# Fitting a minibinder to the strands of a META domain

The site on this META domain-containing protein from Halomonadaceae posed a mixed chemical problem. Its strands presented small polar side chains, a nonpolar patch of proline and valine, and backbone groups available for hydrogen bonding, with a positively charged arginine and lysine alongside. A 66-residue minibinder had to accommodate them all. Every structure and outcome described here was computed, and none was measured.

Target sequence: MRSRFALATTLGLWLTGCQNHAALQASMAADESLINTYWKLLTVNDDPVVAADNVREAHIVLHIDNSARLAGATGCNTLSGRYQHTRQQLTFHPIVTTKMTCPAALMHIEKAMLSALYQTTHWKIYGERLVLFNDKGEPLAGLRAVHLY

Starting binder sequence: MEIFEAEFEGEDADELEMLEAAVRLREDNPEIASIASDFNPERTAVIFHIDRHDGTEAEIHIKRAQ

This is the structural model for those sequences.
Amino acid sequence: MRSRFALATTLGLWLTGCQNHAALQASMAADESLINTYWKLLTVNDDPVVAADNVREAHIVLHIDNSARLAGATGCNTLSGRYQHTRQQLTFHPIVTTKMTCPAALMHIEKAMLSALYQTTHWKIYGERLVLFNDKGEPLAGLRAVHLY
Amino acid sequence: MEIFEAEFEGEDADELEMLEAAVRLREDNPEIASIASDFNPERTAVIFHIDRHDGTEAEIHIKRAQ
């Protein structure tokens, strides 16, 4: 039965740690920081935000600077503003935008995103996910951290 | 509708600077409900479209200074 044990030794060479190593690294990752993270908008009012080709990605960033600057895009327009946060509280006020005219689907997403931002009072992070809540604890928007590396 | 005139310094209206100015305008004027910044293609002029909480509208026409 000489050939069977030789095949078993070659099978051990296929145990690359790459897949297991990547899974272990992902499971050890801490929650993303609210501040200075690129937050891609995934859902608003439980509706998925569908990305399309040649469309700006809807997102926000909360910058750590003296002005507590909110920056981002609605998918159509650029947005800017201020944020205020303590522990689990988060508000966005004021918010301003550019005024481009886009297809109706993008204008609908823009309106929904801005409404969600205006209603936000609380936030929570779950790994790479950020959820924004109103004062009743209802989810308004779901976002995902995106890293360029 | 009220129309105001203003100027900016430099060759082109910088998007970040104009949006920051609009943010400050909202901070200083609680009657303002929204501002949208409308750039011309050449970036030599900007219009702030202002909606107030009482339903009235205004514009600020911002042009490049000489």
């Amino acid at each position: 039965m000489r050939s069977r044990f030789a095949l078993a030794t070659t099978l051990g060479l296929w145990l690359t740690g790459c897949q297991n190593h990547a899974a272990l690294q992902a499971s050890m990752a801490a929650d993303e920081s609210l501040i200075n993270t690129y937050w891609k908008l995934l859902t608003v009012n439980d509706d998925p935000v569908v990305a399309a080709d040649n469309v700006r990605e809807a997102h926000i960033v909360l910058h750590i600077d003296n002005s507590a600057r909110l920056a981002g895009a609605t998918g159509c327009n650029t947005l800017s503003g201020r944020y205020q946060h303590t522990r689990q509280q988060l508000t966005f006020h004021p918010i301003v935008t550019t005024k481009m005219t886009c297809p109706a689907a993008l204008m609908h997403i823009e309106k929904a995103m801005l409404s969600a931002l205006y209603q936000t009072t609380h936030w929570k992070i779950y790994g790479e996910r950020l959820v924004l809540f109103n004062d009743k604890g209802e989810p308004l928007a779901g976002l995902r951290a995106v890293h360029l590396y | 509708m009220e129309i105001f005139e203003a100027e900016f310094e430099g060759e082109d209206a910088d998007e970040l600077e104009m949006l920051e100015a609009a943010v400050r305008l909202r901070e200083d004027n609680p009657e303002i409900a929204s501002i949208a910044s409308d750039f011309n293609p050449e970036r030599t002029a900007v219009i702030f479209h202002i909606d107030r909480h009482d339903g009235t509208e205004a514009e600020i026409h911002i042009k490049r200074a000489q």

At the start, the binder's first helix lay across the target's strands, while its second strand paired with the backbone of target T97 and K99. Each design was made from, and compared with, the best one so far, called the template.

## Design 1: S37L

With S37L, the modelled interface improved greatly, and this design became the template. Serine and leucine made the same backbone hydrogen bonds from the second strand to target T97 and K99, while binder E15 lost its packing against target T78. These contacts did not explain the gain, though a nonpolar side chain may suit the surroundings better.

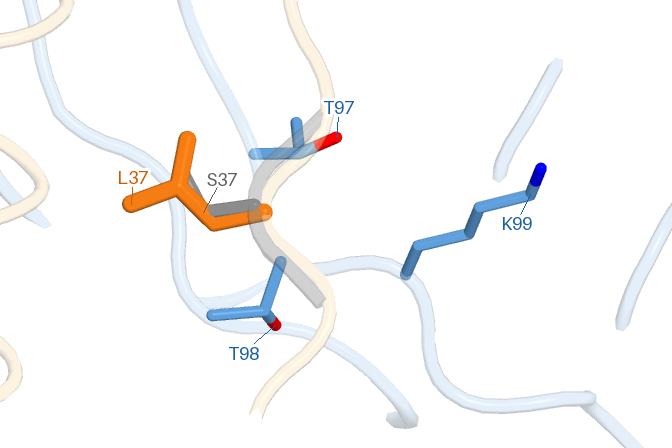
S37L beside target T97, T98 and K99, with the old side chain in gray, the new one in orange and target residues in blue. In every panel, a dashed line is a polar contact in that particular model; a bond that most other predictions lack is treated as absent in the text.

## Design 2: V23L

V23L ranked worse and was dropped. From the first helix, both side chains touched target S80, G81, R82, P94 and V96. Leucine's extra carbon reached no new partner, so its bulk may have fitted this spot less comfortably.

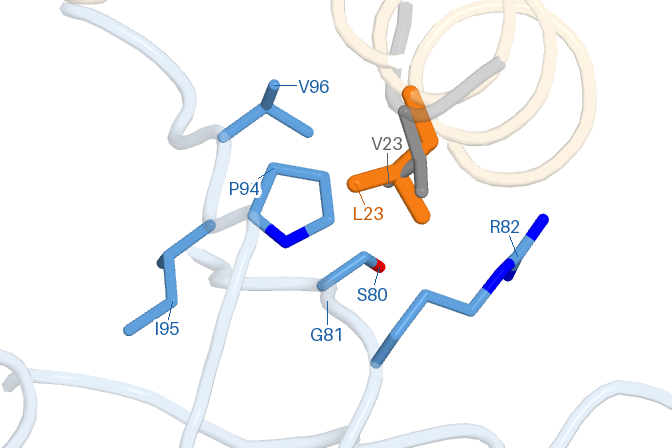
V23L among target S80, G81, R82, P94, I95 and V96.

## Design 3: E20R and L37S

Together, E20R and L37S ranked far worse, and the template stayed. The binder could not be placed reliably, leaving its new contacts unknown. In the template, E20 on the helix formed a salt bridge with target R82, which an arginine would be expected to repel. However, L37S also reversed the earlier gain, so the charge swap could not be judged alone.

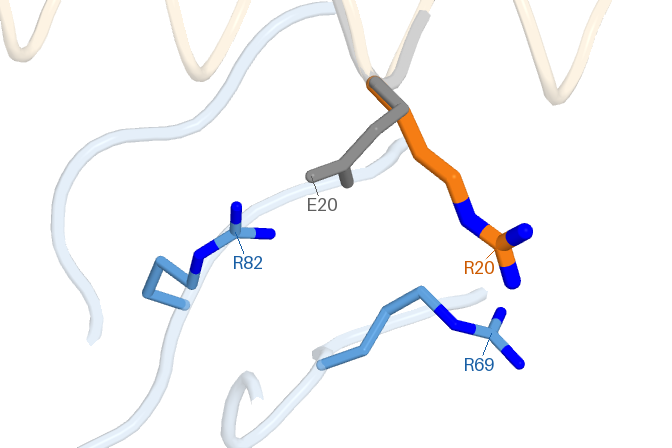
E20R laid onto the earlier design's pose, with target R69 and R82.

## Design 4: D38Y

D38Y left the ranking about the same and was not kept. On the second strand, aspartate had only grazed target K99. Tyrosine rested against that lysine, but binder H49 lost contact with it, so one interaction may simply have replaced another.

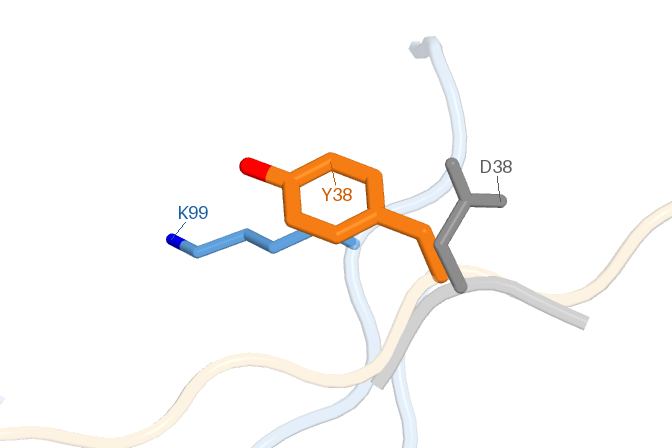
D38Y next to target K99.

## Design 5: R26M and L37A

The modelled interface held roughly steady under R26M and L37A, and neither was carried forward. On the helix, methionine preserved arginine's packing against target P94 and V96 but lost its hydrogen bonds to target Y118 and the I95 backbone. Alanine maintained the strand pairing. Nonpolar character may have sufficed at both positions, although opposing effects could also have cancelled.

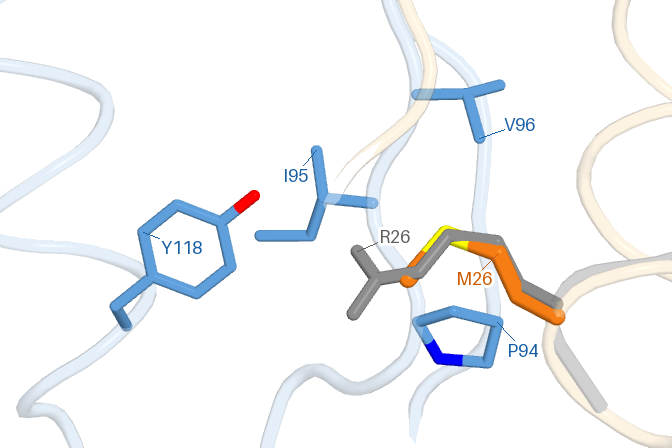
R26M with target P94, I95, V96 and Y118.

## Design 6: A36E

A36E ranked better and entered the template. Like alanine, glutamate lay against target K99 from the second strand, while binder H49 lost its contact there. No salt bridge appeared in this model, but a negative charge near the lysine plausibly helped.

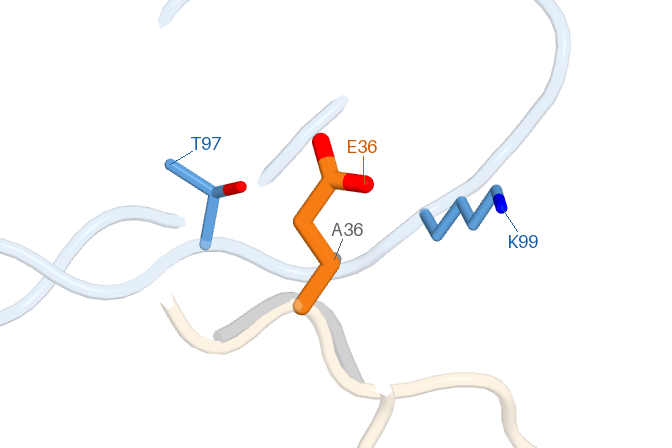
A36E beside target T97 and K99.

## Design 7: D12Q and D38E

The pair D12Q and D38E improved the modelled interface, and both were kept. Binder position 12, in a loop, had no lasting target contact before or after, and position 38 still only brushed target K99. Neighbouring binder E36 did form a salt bridge with K99 in this new template, but neither mutation could be credited separately.

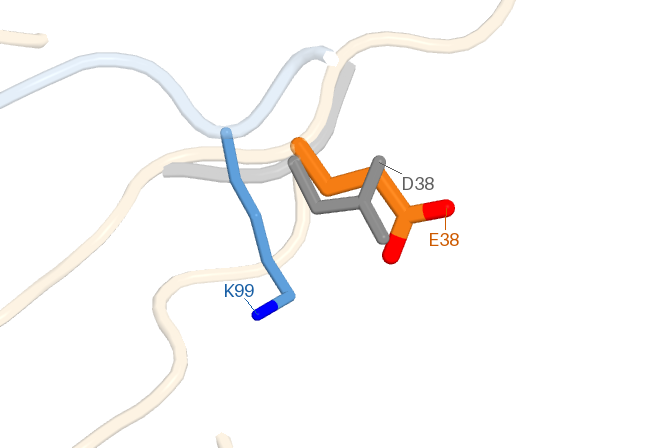
D38E near target K99.

## Design 8: E36Y

The modelled interface deteriorated with E36Y, so glutamate stayed. Tyrosine still leaned on target K99 but could not form the salt bridge. Both alanine and tyrosine had now fared worse than glutamate, suggesting that charge mattered here beyond packing alone.

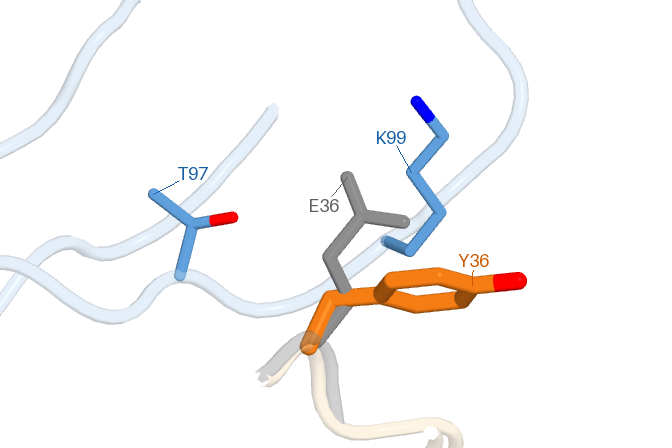
E36Y alongside target T97 and K99.

## Design 9: R26V and F39Q

Combining R26V with F39Q gave a far worse rank, and both were discarded. The short valine touched target P94 but lost V96 and the hydrogen bond to the I95 backbone. On the second strand, phenylalanine had packed against target T98, whereas glutamine found no stable partner. Binder L37 gained contact with T98, evidently too little compensation. Either mutation, or both, could have caused the decline.

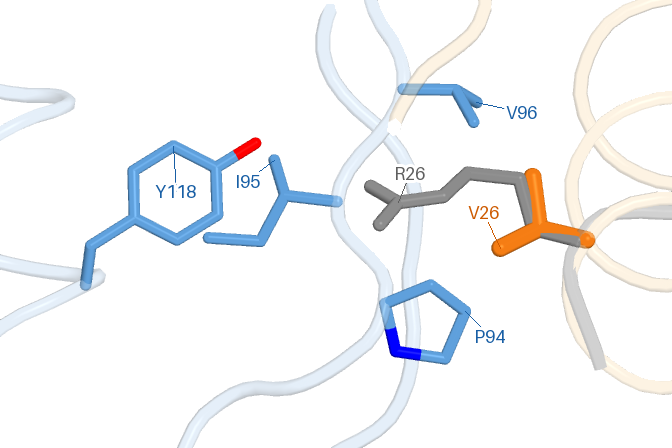
R26V with target P94, I95, V96 and Y118.

## Design 10: E27G

E27G ranked worse, leaving the template in place. From the helix, glutamate had packed against target R82 and P94 and formed a salt bridge with the arginine. Glycine retained only a faint touch on P94. Those losses probably explained the result, and glycine's flexibility may also have loosened the helix.

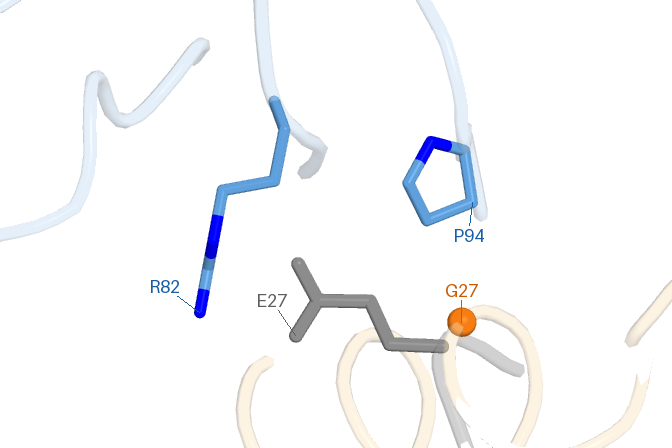
E27G beside target R82 and P94.

## Design 11: T56S

T56S made no appreciable difference to the rank and was not adopted. On the binder's fourth strand, neither residue held a contact with the target, so removing a methyl group presumably left the interface undisturbed.

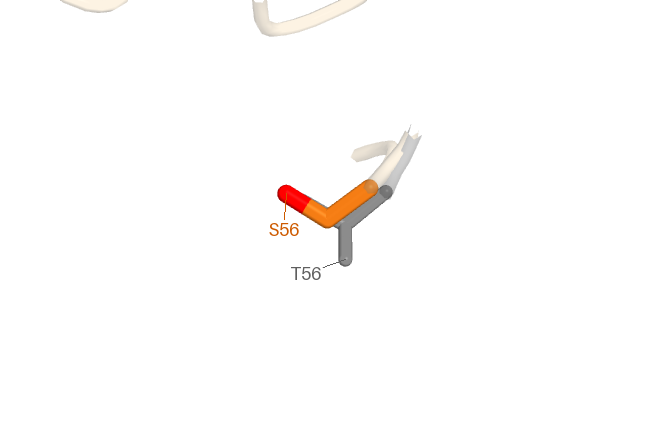
T56S, with no target residue close enough to draw.

## Design 12: R26L

Under R26L the modelled interface deteriorated, and arginine was retained. Leucine touched target P94 but lost V96 and the hydrogen bond to the I95 backbone. The salt bridge between binder E36 and target K99 also disappeared. Methionine had reached V96 in a design that held its rank, so a long, unbranched side chain may matter more here than charge.

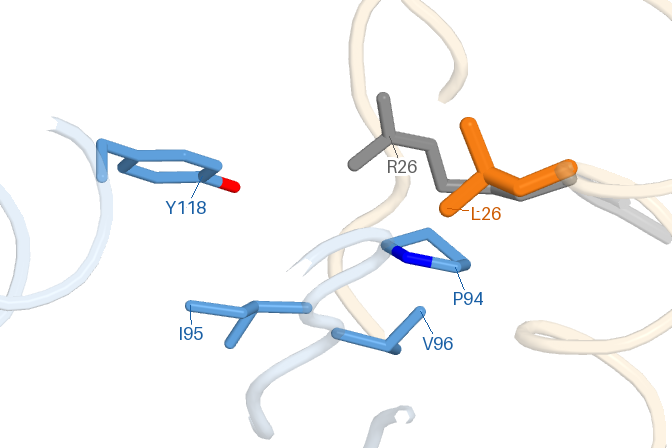
R26L near target P94, I95, V96 and Y118.

## Design 13: A6G

The A6G design ranked about level with the template and did not replace it. Neither residue engaged the target from the binder's first strand. Glycine can destabilize a strand, but no such cost showed in this ranking.

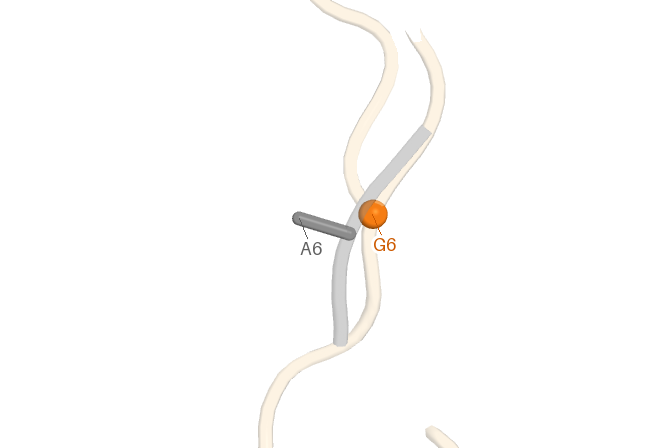
A6G, with no target residue within drawing range.

## Design 14: L37Q

L37Q caused the modelled interface to deteriorate sharply, so leucine stayed. The backbone hydrogen bonds to target T97 and K99 survived, but binder L19 lost its packing against target T98. Polar serine and glutamine had both fared poorly, whereas alanine was tolerated alongside R26M. A nonpolar residue here may help the binder's helix and strand settle together against the target.

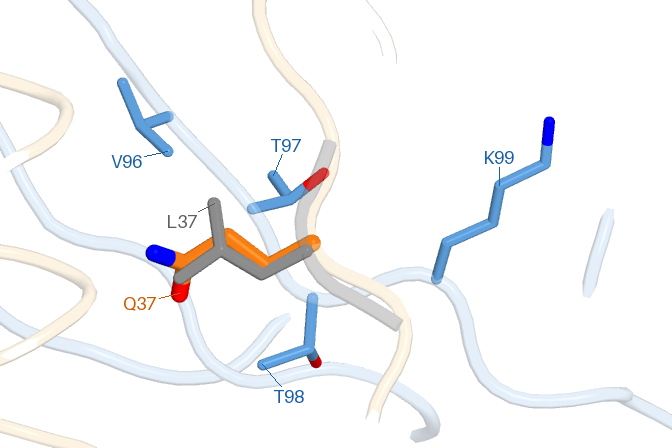
L37Q with target V96, T97, T98 and K99.

## Design 15: K63R

The ranking was essentially unchanged by K63R, which was set aside. The swap preserved a positive charge on the binder's fourth strand, where neither side chain made a persistent target contact.

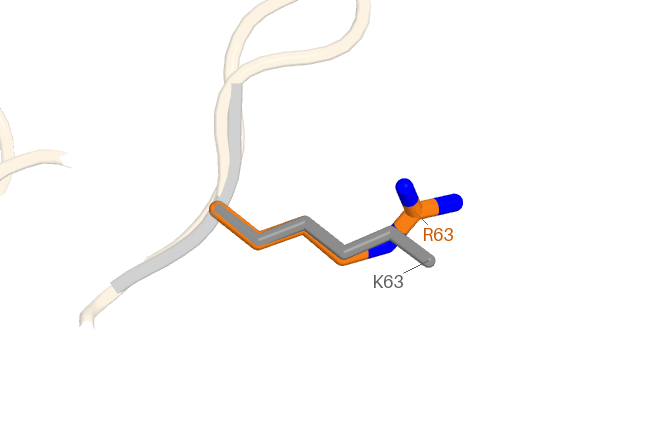
K63R, with no target residue near enough to be shown.

## Design 16: E15P

E15P ranked far worse and was rejected. On the first helix, glutamate had hydrogen-bonded to target T78 and packed against T98, and proline did neither. Lacking a backbone amide hydrogen, proline may also have distorted the helix.

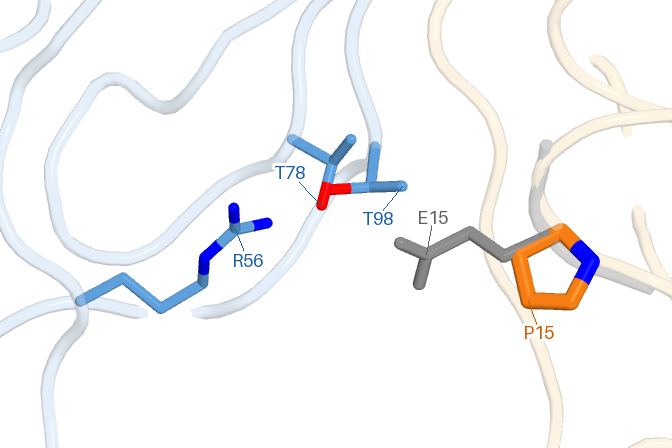
E15P with target R56, T78 and T98.

## The resulting binder

Design 7 was the best overall, carrying D12Q, A36E, S37L and D38E. It ranked far better than the start, and its interface was predicted with confidence.

Final binder sequence: MEIFEAEFEGEQADELEMLEAAVRLREDNPEIASIELEFNPERTAVIFHIDRHDGTEAEIHIKRAQ

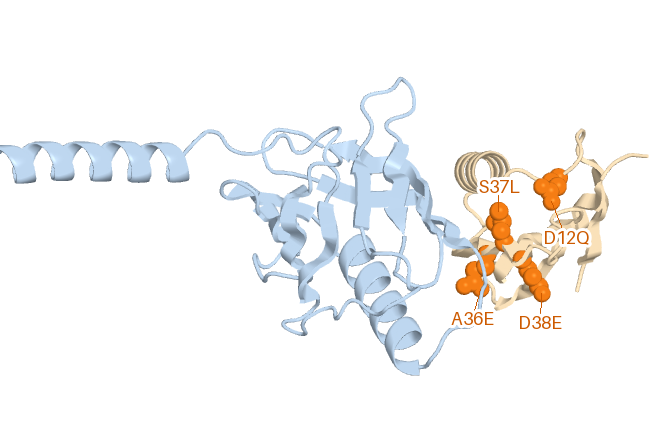
The whole final complex, with the target in pale blue, the binder in pale orange and the side chains that differ from the start as orange spheres.

## What this target wants from a binder

On the binder's first helix, the predictions favored a nonpolar centre flanked by polar contacts. L19, A22 and V23 gathered around target V96, with valine preferred to leucine at position 23. Binder E15 hydrogen-bonded to target T78, while binder E20 and E27 paired with target R82. Position 26 seemed to need a side chain, such as arginine, able to reach both target P94 and V96.

On the second strand, the predictions favored a nonpolar residue at position 37, whose backbone paired with target T97 and K99, and leucine had the clearest support. They also favored glutamate at position 36, beside target K99. Binder F39 supplied an aromatic contact with target T98, although its contribution was never isolated, and binder Q12 and E38 were supported only as a pair.

The models argued against polar residues at binder position 37, proline at 15, glycine at 27, shorter branched side chains at 26 and loss of the negative charge at 36. A positive charge facing target R82 remained suspect but unproven, and small single changes away from the interface offered no predicted benefit.